# Mutating a minibinder against a bacterial acetyltransferase

The target was a bacterial acetyltransferase, possibly a single domain of it.

Target sequence: MDDLEKMKSGAWCHAIRPQIGEALRRTEELMFRFNQLPPSSTAEREAILRGLFARLGRDCIIHSPFHCDFGTQIAIGDHFVGNYNLTILDEAPVTIGNHVFIGPNVGLYTVTHALDAGQRNAGIMRSRPITIGDDVWIGGNTVVMQGVRIGSGSVIGAGSVVTHDIPAGVIAFGNPCRVVRPITAADRIETVL

Starting binder: MESIEEMLKRLKELGADEDTVFAIKVGLEAVKEGDKTEKQRKEVLESVRYIAEKRLKELEEEQ

Predicted structure:
Amino acid sequence: MDDLEKMKSGAWCHAIRPQIGEALRRTEELMFRFNQLPPSSTAEREAILRGLFARLGRDCIIHSPFHCDFGTQIAIGDHFVGNYNLTILDEAPVTIGNHVFIGPNVGLYTVTHALDAGQRNAGIMRSRPITIGDDVWIGGNTVVMQGVRIGSGSVIGAGSVVTHDIPAGVIAFGNPCRVVRPITAADRIETVL
Amino acid sequence: MESIEEMLKRLKELGADEDTVFAIKVGLEAVKEGDKTEKQRKEVLESVRYIAEKRLKELEEEQ
């Protein structure tokens, strides 16, 4: 496997390669364009993301600024909302289901650099995928670390550092993020017409 | 097939961290809530099984 294939698979790789640098620069140019377009340019903004992402479902909103390293490993379902300053480092796949809301200033980071300084300086890294189910809400200023799976229907409180998998149907928050309790019928509110 | 409860027992025997054990327990509690559809229950069970199996594999590889 070449280093790009190793990176995507989660194997330790050498990230300082011309092919990797070229892909990163291509995406950086697209994200610069995306982030300079006015919000009303909905068709062009959507076309940039659809041309880049592995999948983008229907009725998605991604506010600017938005940043990703590759974009080509991002798969997003229907009815996604990504708020301001979302950053996705998709050296490994980032998969997001349907009806997901992500608050502002959230980072989804698949990357791990080597802890040994000499290896890190030589460009040694690995990456592990992030998976977010359906109906998830991630509160603002949250970091989701490499290899994390967040189960469908869960809510992550603002300011969390998610270092472990989160089961479906729970509330979790904190640094490190910990499961707090299930989401239940008692959490339903009375909506007045 | 090994039950989630059997996997939880093995996780404790292998010294799994308290946060993982607690997350599995809360997930199992979420399954029992009477407000869930069958699809939602299946999703919760699958998520809890995934967490347990993944952590068991990691711990066994650390031996």

All structures and binding changes were predicted by computer, not measured in the lab.

## 1. E43→R and K54→S

Both mutations lay in the binder's helix 3. E43 sat near the like-charged target D134, while K54 formed a salt bridge with target D165 and a hydrogen bond to the backbone of target G147.

Following these mutations, predicted binding was greatly reduced, and the starting design remained the current lead. The mutant could not be placed reliably on the target. Losing the lysine's two polar links may have outweighed any relief of charge repulsion, although the arginine could also have been at fault.

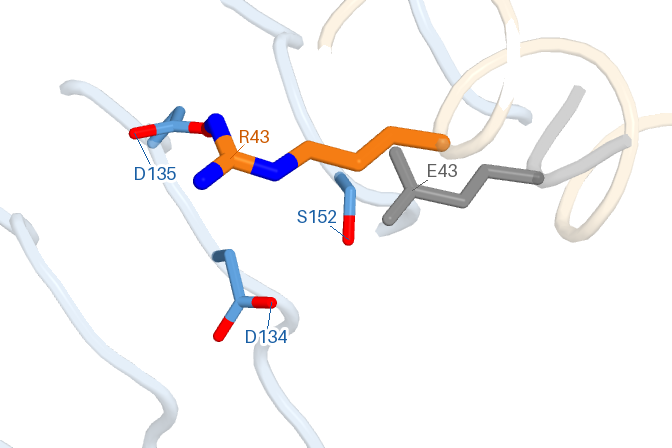
Binder E43→R with target D134, D135 and S152, showing the old side chain in gray, the new one in orange and target residues in blue. The close-ups each come from a single predicted structure, whose polar contacts are dashed; only those that persist from model to model count as bonds in the text.

## 2. F22→L and A30→S

In binder helix 2, F22 grazed target V179 and V180, and A30 made only marginal contact with target A168, G169 and P182.

This variant was predicted to bind more strongly than the current lead and replaced it. S30 rested against target P182 and L22 still brushed V179, while binder A23 and E33 lost their packing on target V179 and T184, respectively. Closer contact with the proline may have helped, but neither mutation was tested alone.

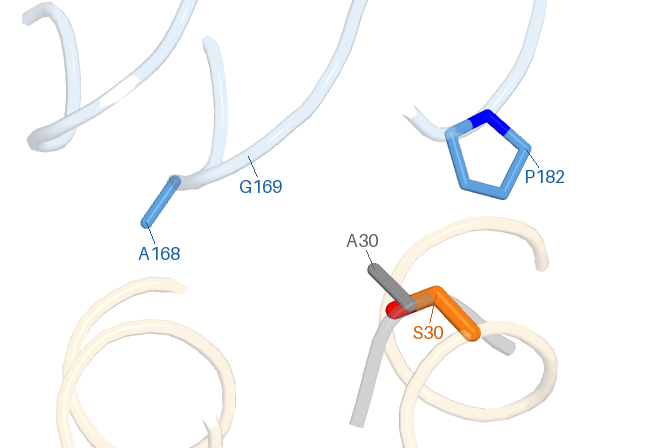
Binder A30→S beside target A168, G169 and P182.

## 3. D19→T, E33→K, K39→I and E43→D

Binder D19, in helix 2, formed a salt bridge with target R178, and loop residue E33 skimmed target T184. In helix 3, K39 lightly touched target D135, and E43 lay against target S152, near D134.

The set seemed to hurt predicted binding badly and was dropped. No dependable model of the complex emerged. Threonine cannot form a salt bridge, which offers one explanation, though the other mutations may have contributed.

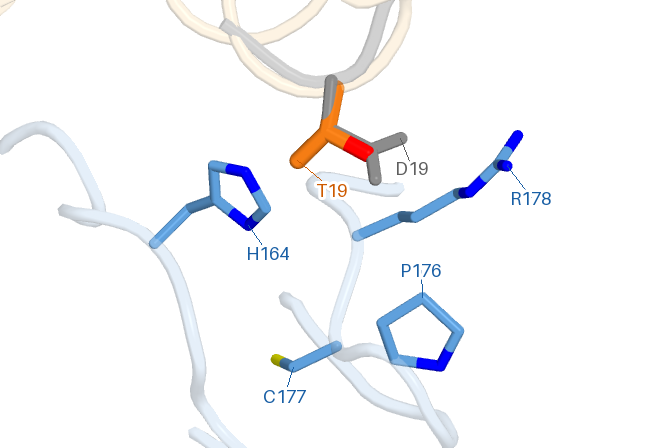
Binder D19→T with target H164, P176, C177 and R178.

## 4. A23→L, S30→Y, V44→I and K54→T

In binder helix 2, A23 and S30 contacted target P167 and P182, respectively. In helix 3, V44 met target A168, and K54 held target G147 and D165.

After these mutations, predicted binding fell steeply, so the current lead was kept. The mutant had no credible bound position. Enlarging three side chains that already touched the target may have crowded the interface, and the lysine's salt bridge was again removed.

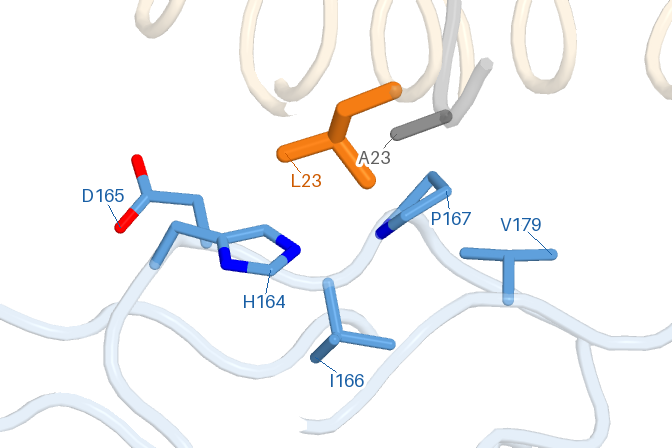
Binder A23→L with target H164, D165, I166, P167 and V179.

## 5. D19→Y and E43→H

This mutant replaced two binder acids: D19, paired with target R178, and E43, lying against target S152 near D134.

Its modelled binding was weaker than that of the current lead, and it was set aside. Y19 spread over target H164, P176 and R178, while H43 only grazed target S152 and A168. Binder D35 also gained packing against target A185. The ring's wider contact may not have repaid the lost salt bridge, or the histidine may have masked a benefit.

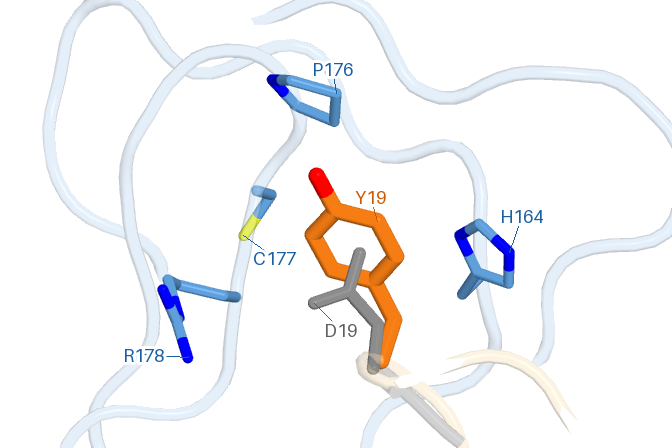
Binder D19→Y beside target H164, P176, C177 and R178.

## 6. E33→Q and Y50→F

Binder loop residue E33 made glancing contact with target T184, and Y50, in helix 3, leaned on target R149.

The pair appeared to weaken computed binding and was not kept. F50 still leaned on R149, and Q33 skimmed target P182 and T184. A hydroxyl and a negative charge had gone, but the contacts changed too little to explain the result.

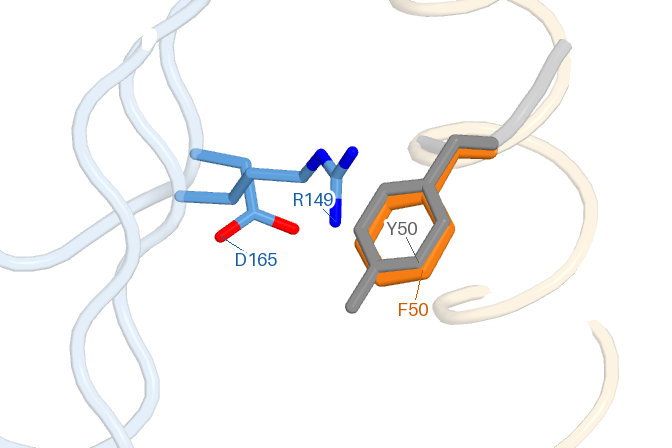
Binder Y50→F with target R149 and D165.

## 7. D19→T and V26→N

Both positions belonged to binder helix 2. D19 paired with target R178, and V26 nestled against V179, R181 and P182 along a target strand.

Following the two mutations, expected binding was sharply reduced, and the current lead stood. The complex could not be modelled with confidence. Asparagine put a polar amide where valine had offered a nonpolar surface, a plausible cost on top of losing the salt bridge.

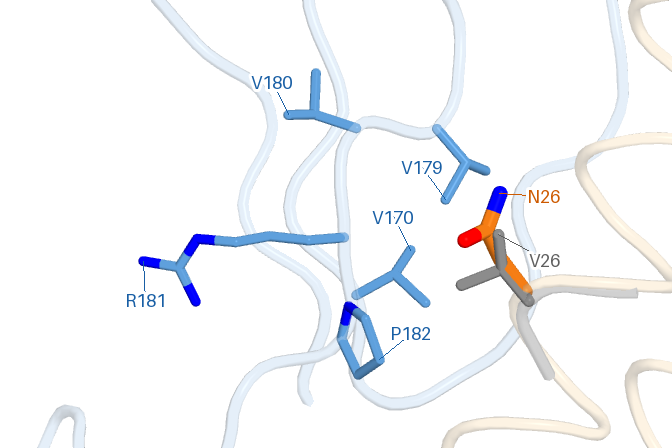
Binder V26→N with target V170, V179, V180, R181 and P182.

## 8. A23→S, E29→K, S30→I and E33→M

In binder helix 2, A23 touched target P167, E29 had no consistent target partner, and S30 touched target P182. In the following loop, E33 just reached target T184.

For this variant, predicted binding was stronger than that of the current lead, and all four mutations were carried forward. I30 and M33 both lay against target P182, S23 stayed on P167, and K29 found no regular partner. Binder D35 gained packing on target A185, while V26 lost it on target R181. Surrounding the proline ring with hydrophobic side chains probably helped, although no single mutation could be credited.

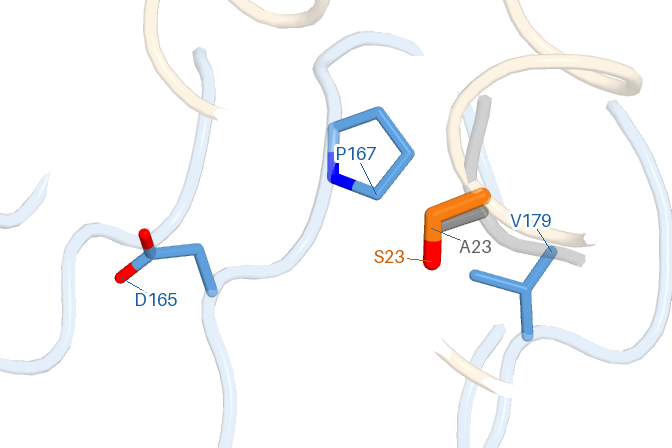
Binder A23→S beside target D165, P167 and V179.

## 9. K36→Y and V44→Q

Binder loop residue K36 formed a hydrogen bond to the backbone of target I183, and V44, in helix 3, sat against target A168.

These mutations looked very damaging to predicted binding and were discarded. No trustworthy bound arrangement was found. A longer, polar glutamine may have been a poor match for the alanine's methyl group, and the bulky tyrosine may have disturbed the binder loop.

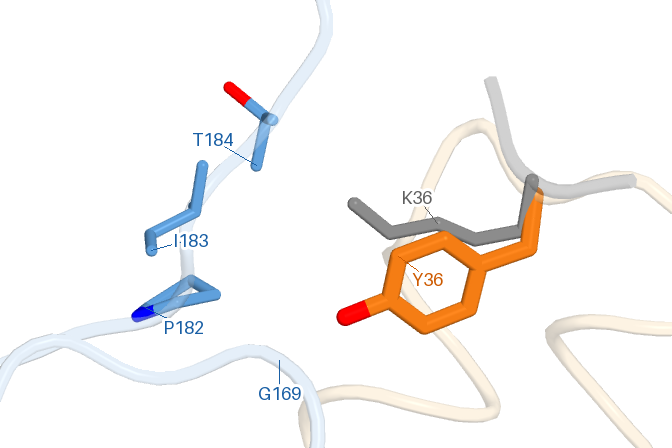
Binder K36→Y with target G169, P182, I183 and T184.

## 10. K29→E and I30→A

These mutations restored two starting residues in binder helix 2. K29 had no lasting target contact, whereas I30 lay against target P182.

After the reversions, predicted binding was reduced, so K29 and I30 stayed. E29 and A30 both contacted P182, and binder V26 and M33 picked up target R181 and T184, respectively. These added contacts did not explain the decline. Alanine may have covered the proline less fully than isoleucine, or the charge reversal may have mattered.

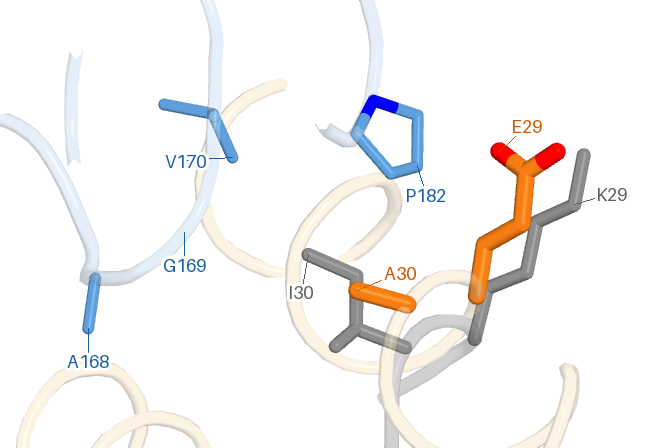
Binder I30→A and K29→E with target A168, G169, V170 and P182.

## 11. D35→N and R41→K

Binder loop residue D35 rested on target A185 and formed a hydrogen bond to its backbone. R41, in helix 3, had no regular contact with the target.

This mutant's computed binding was far weaker than that of the current lead, which was retained. N35 only brushed target T184 and A185, without the hydrogen bond, and K41 remained unengaged. A carboxylate generally accepts a backbone NH hydrogen bond more strongly than a neutral amide does, which could explain so large an effect from conservative mutations.

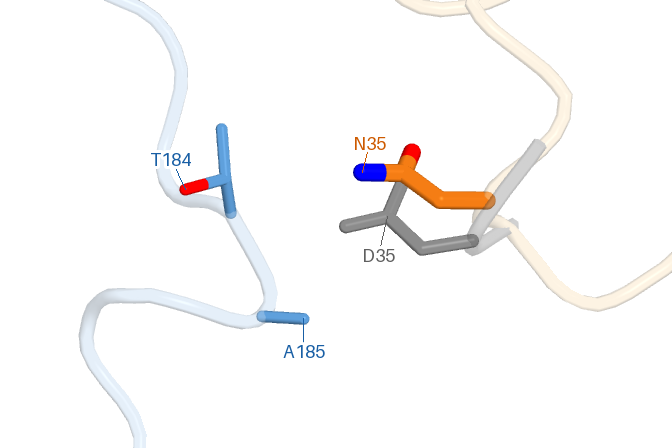
Binder D35→N beside target T184 and A185.

## 12. D17→S and V44→I

D17, in the loop before binder helix 2, lightly touched target H164. Binder V44 sat against target A168.

The combination seemed to harm modelled binding severely and was rejected. S17 had no persistent target contact, while I44 still met A168. Binder E43 lost its packing on target S152, and M33 gained contact with target T184. The extra carbon of isoleucine may have nudged helix 3 out of a close fit, though removing the aspartate could also have been costly.

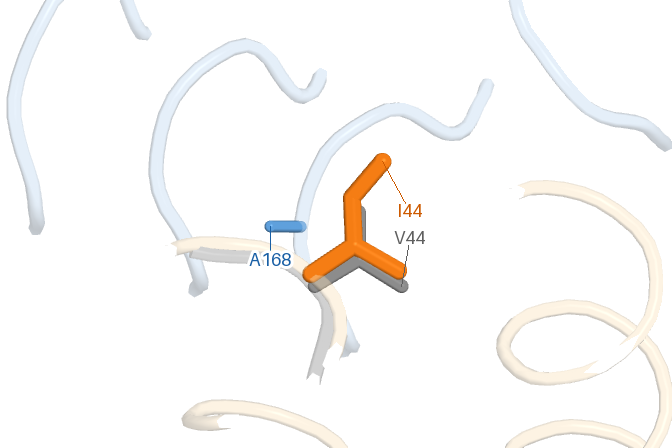
Binder V44→I next to target A168.

## 13. M33→I and D35→N

Both mutations fell in the binder loop between helices 2 and 3, where M33 lay against target P182 and D35 bonded to the backbone of target A185.

With these mutations, predicted binding dropped a long way, leaving the current lead in place. I33 made no sustained target contact, and N35 scarcely reached A185. The shorter, branched isoleucine may have lacked methionine's reach. D35→N had now appeared in two heavy losses with different partners, which strengthened the suspicion that the aspartate mattered.

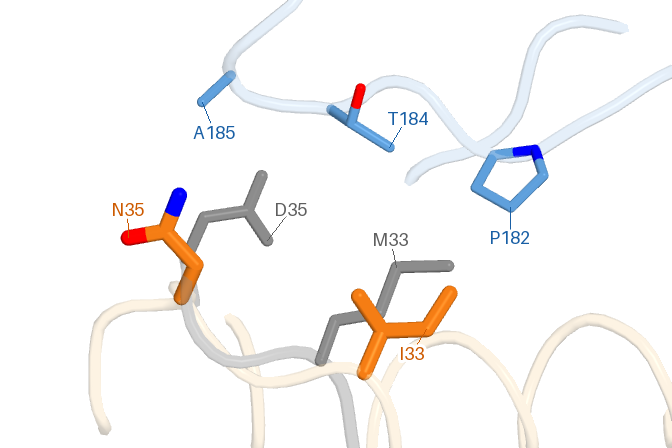
Binder D35→N and M33→I with target P182, T184 and A185.

## 14. L22→I and K36→Y

L22, in binder helix 2, grazed target V179, and loop residue K36 bonded to the backbone of target I183.

The variant was expected to bind far more weakly than the current lead and was not adopted. Both new residues kept those contacts, while binder M33 gained packing on target T184 and E43 lost it on target S152. The contacts gave no clear explanation, although K36→Y had also been part of mutant 9.

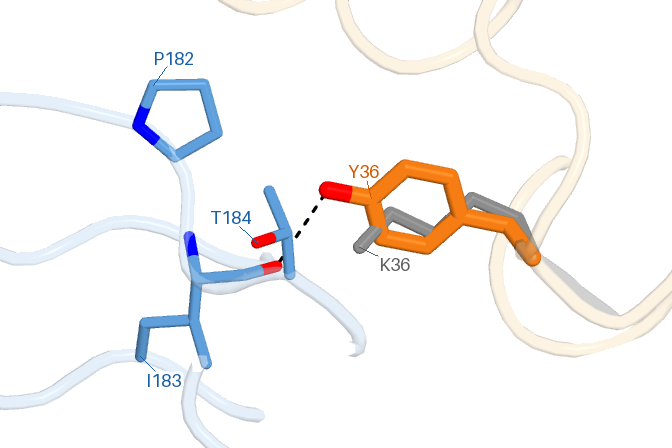
Binder K36→Y beside target P182, I183 and T184.

## 15. I30→M, D35→F, E43→T and V48→I

Binder I30 covered target P182, and D35 held the backbone of target A185. In helix 3, E43 lay against target S152 near D134, and V48 made faint contact with target P167.

Together the mutations appeared to undermine predicted binding greatly, and none was kept. The mutant's placement on the target was uncertain. A phenylalanine side chain cannot replace the aspartate's hydrogen bond, making it a likely contributor, but the individual effects could not be separated.

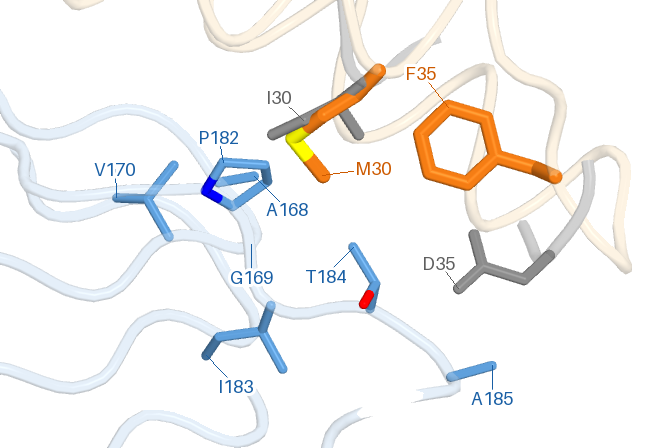
Binder I30→M and D35→F with target A168 to V170 and P182 to A185.

## 16. E18→D and I51→Y

E18, in binder helix 2, had no stable target partner. I51, in helix 3, fitted against target D165 and P167.

Following these mutations, computed binding was much reduced, and the current lead was unchanged. No reliable complex was obtained. Because only I51 had been in regular contact, the simpler inference was that tyrosine was too large for its place.

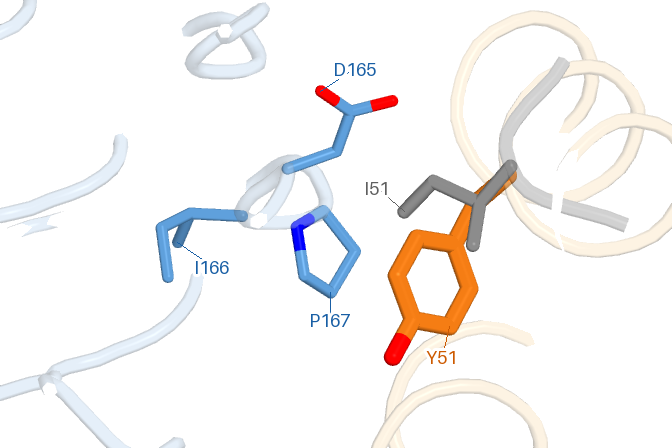
Binder I51→Y with target D165, I166 and P167.

## 17. D35→M and E46→Y

Binder D35 bonded to the backbone of target A185, and E46, in helix 3, formed a salt bridge with target R149.

This mutant's predicted binding was far below that of the current lead, so it was dropped. M35 had no consistent target contact, Y46 lay against R149, and binder E43 lost its packing on target S152. The new ring contact apparently could not compensate for losing both a hydrogen bond and a charge pair.

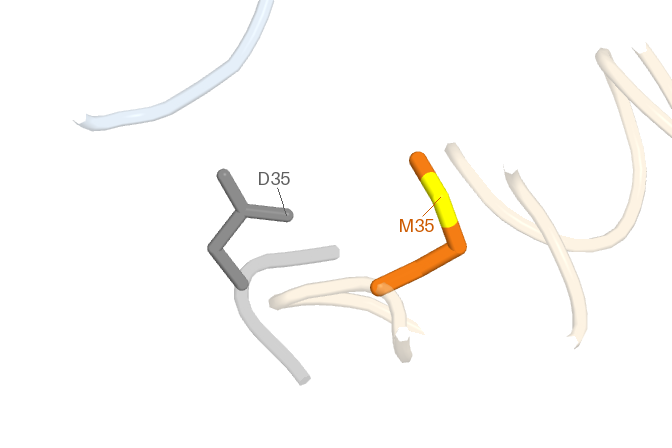
Binder D35→M, with the old binder laid onto the new pose and no target residue near enough to draw.

## 18. D19→F and S23→A

In binder helix 2, D19 lay against target R178 and formed a salt bridge with it. S23, which reverted here to the starting alanine, touched target P167.

The pair seemed to help predicted binding, and the mutant became the current lead. F19 spread across target H164, P176 and R178, and A23 stayed on P167. Binder E18 took over the salt bridge to R178, D17 gained a hydrogen bond to H164, and L22 settled against target V179, while E43 lost its packing on target S152.

The ring probably added buried surface while its neighbour preserved the charge pairing. Tyrosine had reached the same target residues in mutant 5 and fared worse, so its hydroxyl, the accompanying mutations or the intervening changes to the lead may have made the difference.

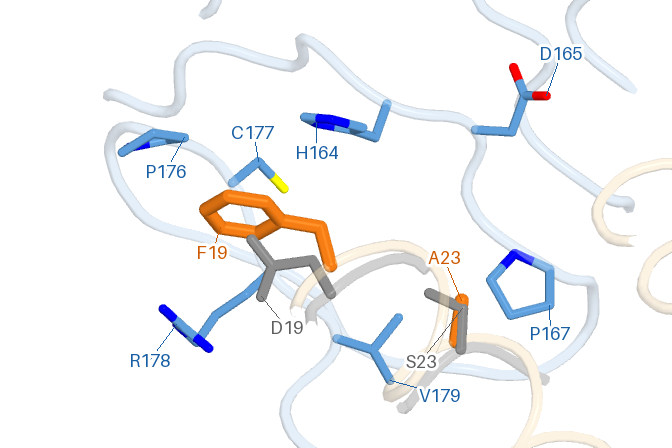
Binder D19→F and S23→A with target residues including H164, P167, P176, R178 and V179.

## The final design

Mutant 18 was the best design overall, with far stronger predicted binding than the starting binder. It carried D19→F, F22→L, E29→K, A30→I and E33→M.

Final binder: MESIEEMLKRLKELGADEFTVLAIKVGLKIVKMGDKTEKQRKEVLESVRYIAEKRLKELEEEQ

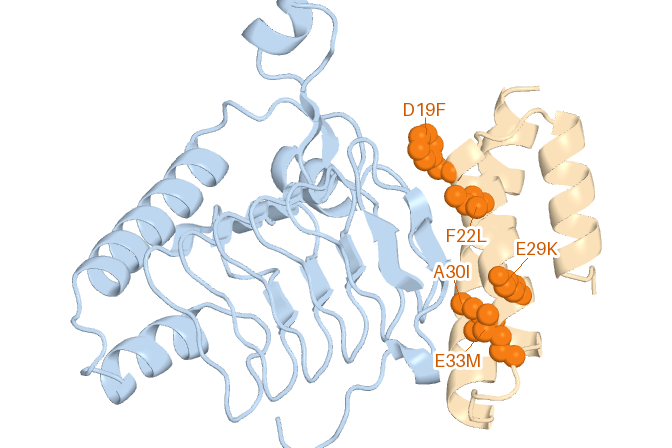
The whole final complex, with the target in pale blue, the binder in pale orange and side chains that differ from the start as orange spheres.

## What this target wants from a binder

Every mutant combined mutations, so preferences at single positions are inferences. Along binder helix 2, the predictions favored a hydrophobic face: F19 over target H164, P176 and R178, L22 and V26 on target V179, and a small residue at position 23 against target P167. Binder I30 and loop residue M33 joined V26 around target P182. At the other end of this face, the acids D17 and E18 supplied polar partners for target H164 and R178.

In the loop after helix 2, the predictions favored keeping D35 and K36, which bonded to the target backbone at A185 and I183. In helix 3, they favored compact V44 against target A168, aliphatic I51 against target P167, and positively charged K54 beside target D165 and G147. Binder Y50 stayed on target R149, and S47, which was never varied, bonded to the backbone of target A168.

The predictions disfavored mutants that replaced binder D35, even with asparagine, shortened K54, or put threonine at position 19 or tyrosine at 36. The same held for polar amides at 26 or 44 and for larger side chains such as L23, Y30, I44 and Y51. No mutant that replaced E43 improved, despite the like charge of target D134 nearby. Overall, they favored adding hydrophobic contact around target P176 and P182 while preserving the backbone hydrogen bonds, the charge pairs and the close fit of helix 3.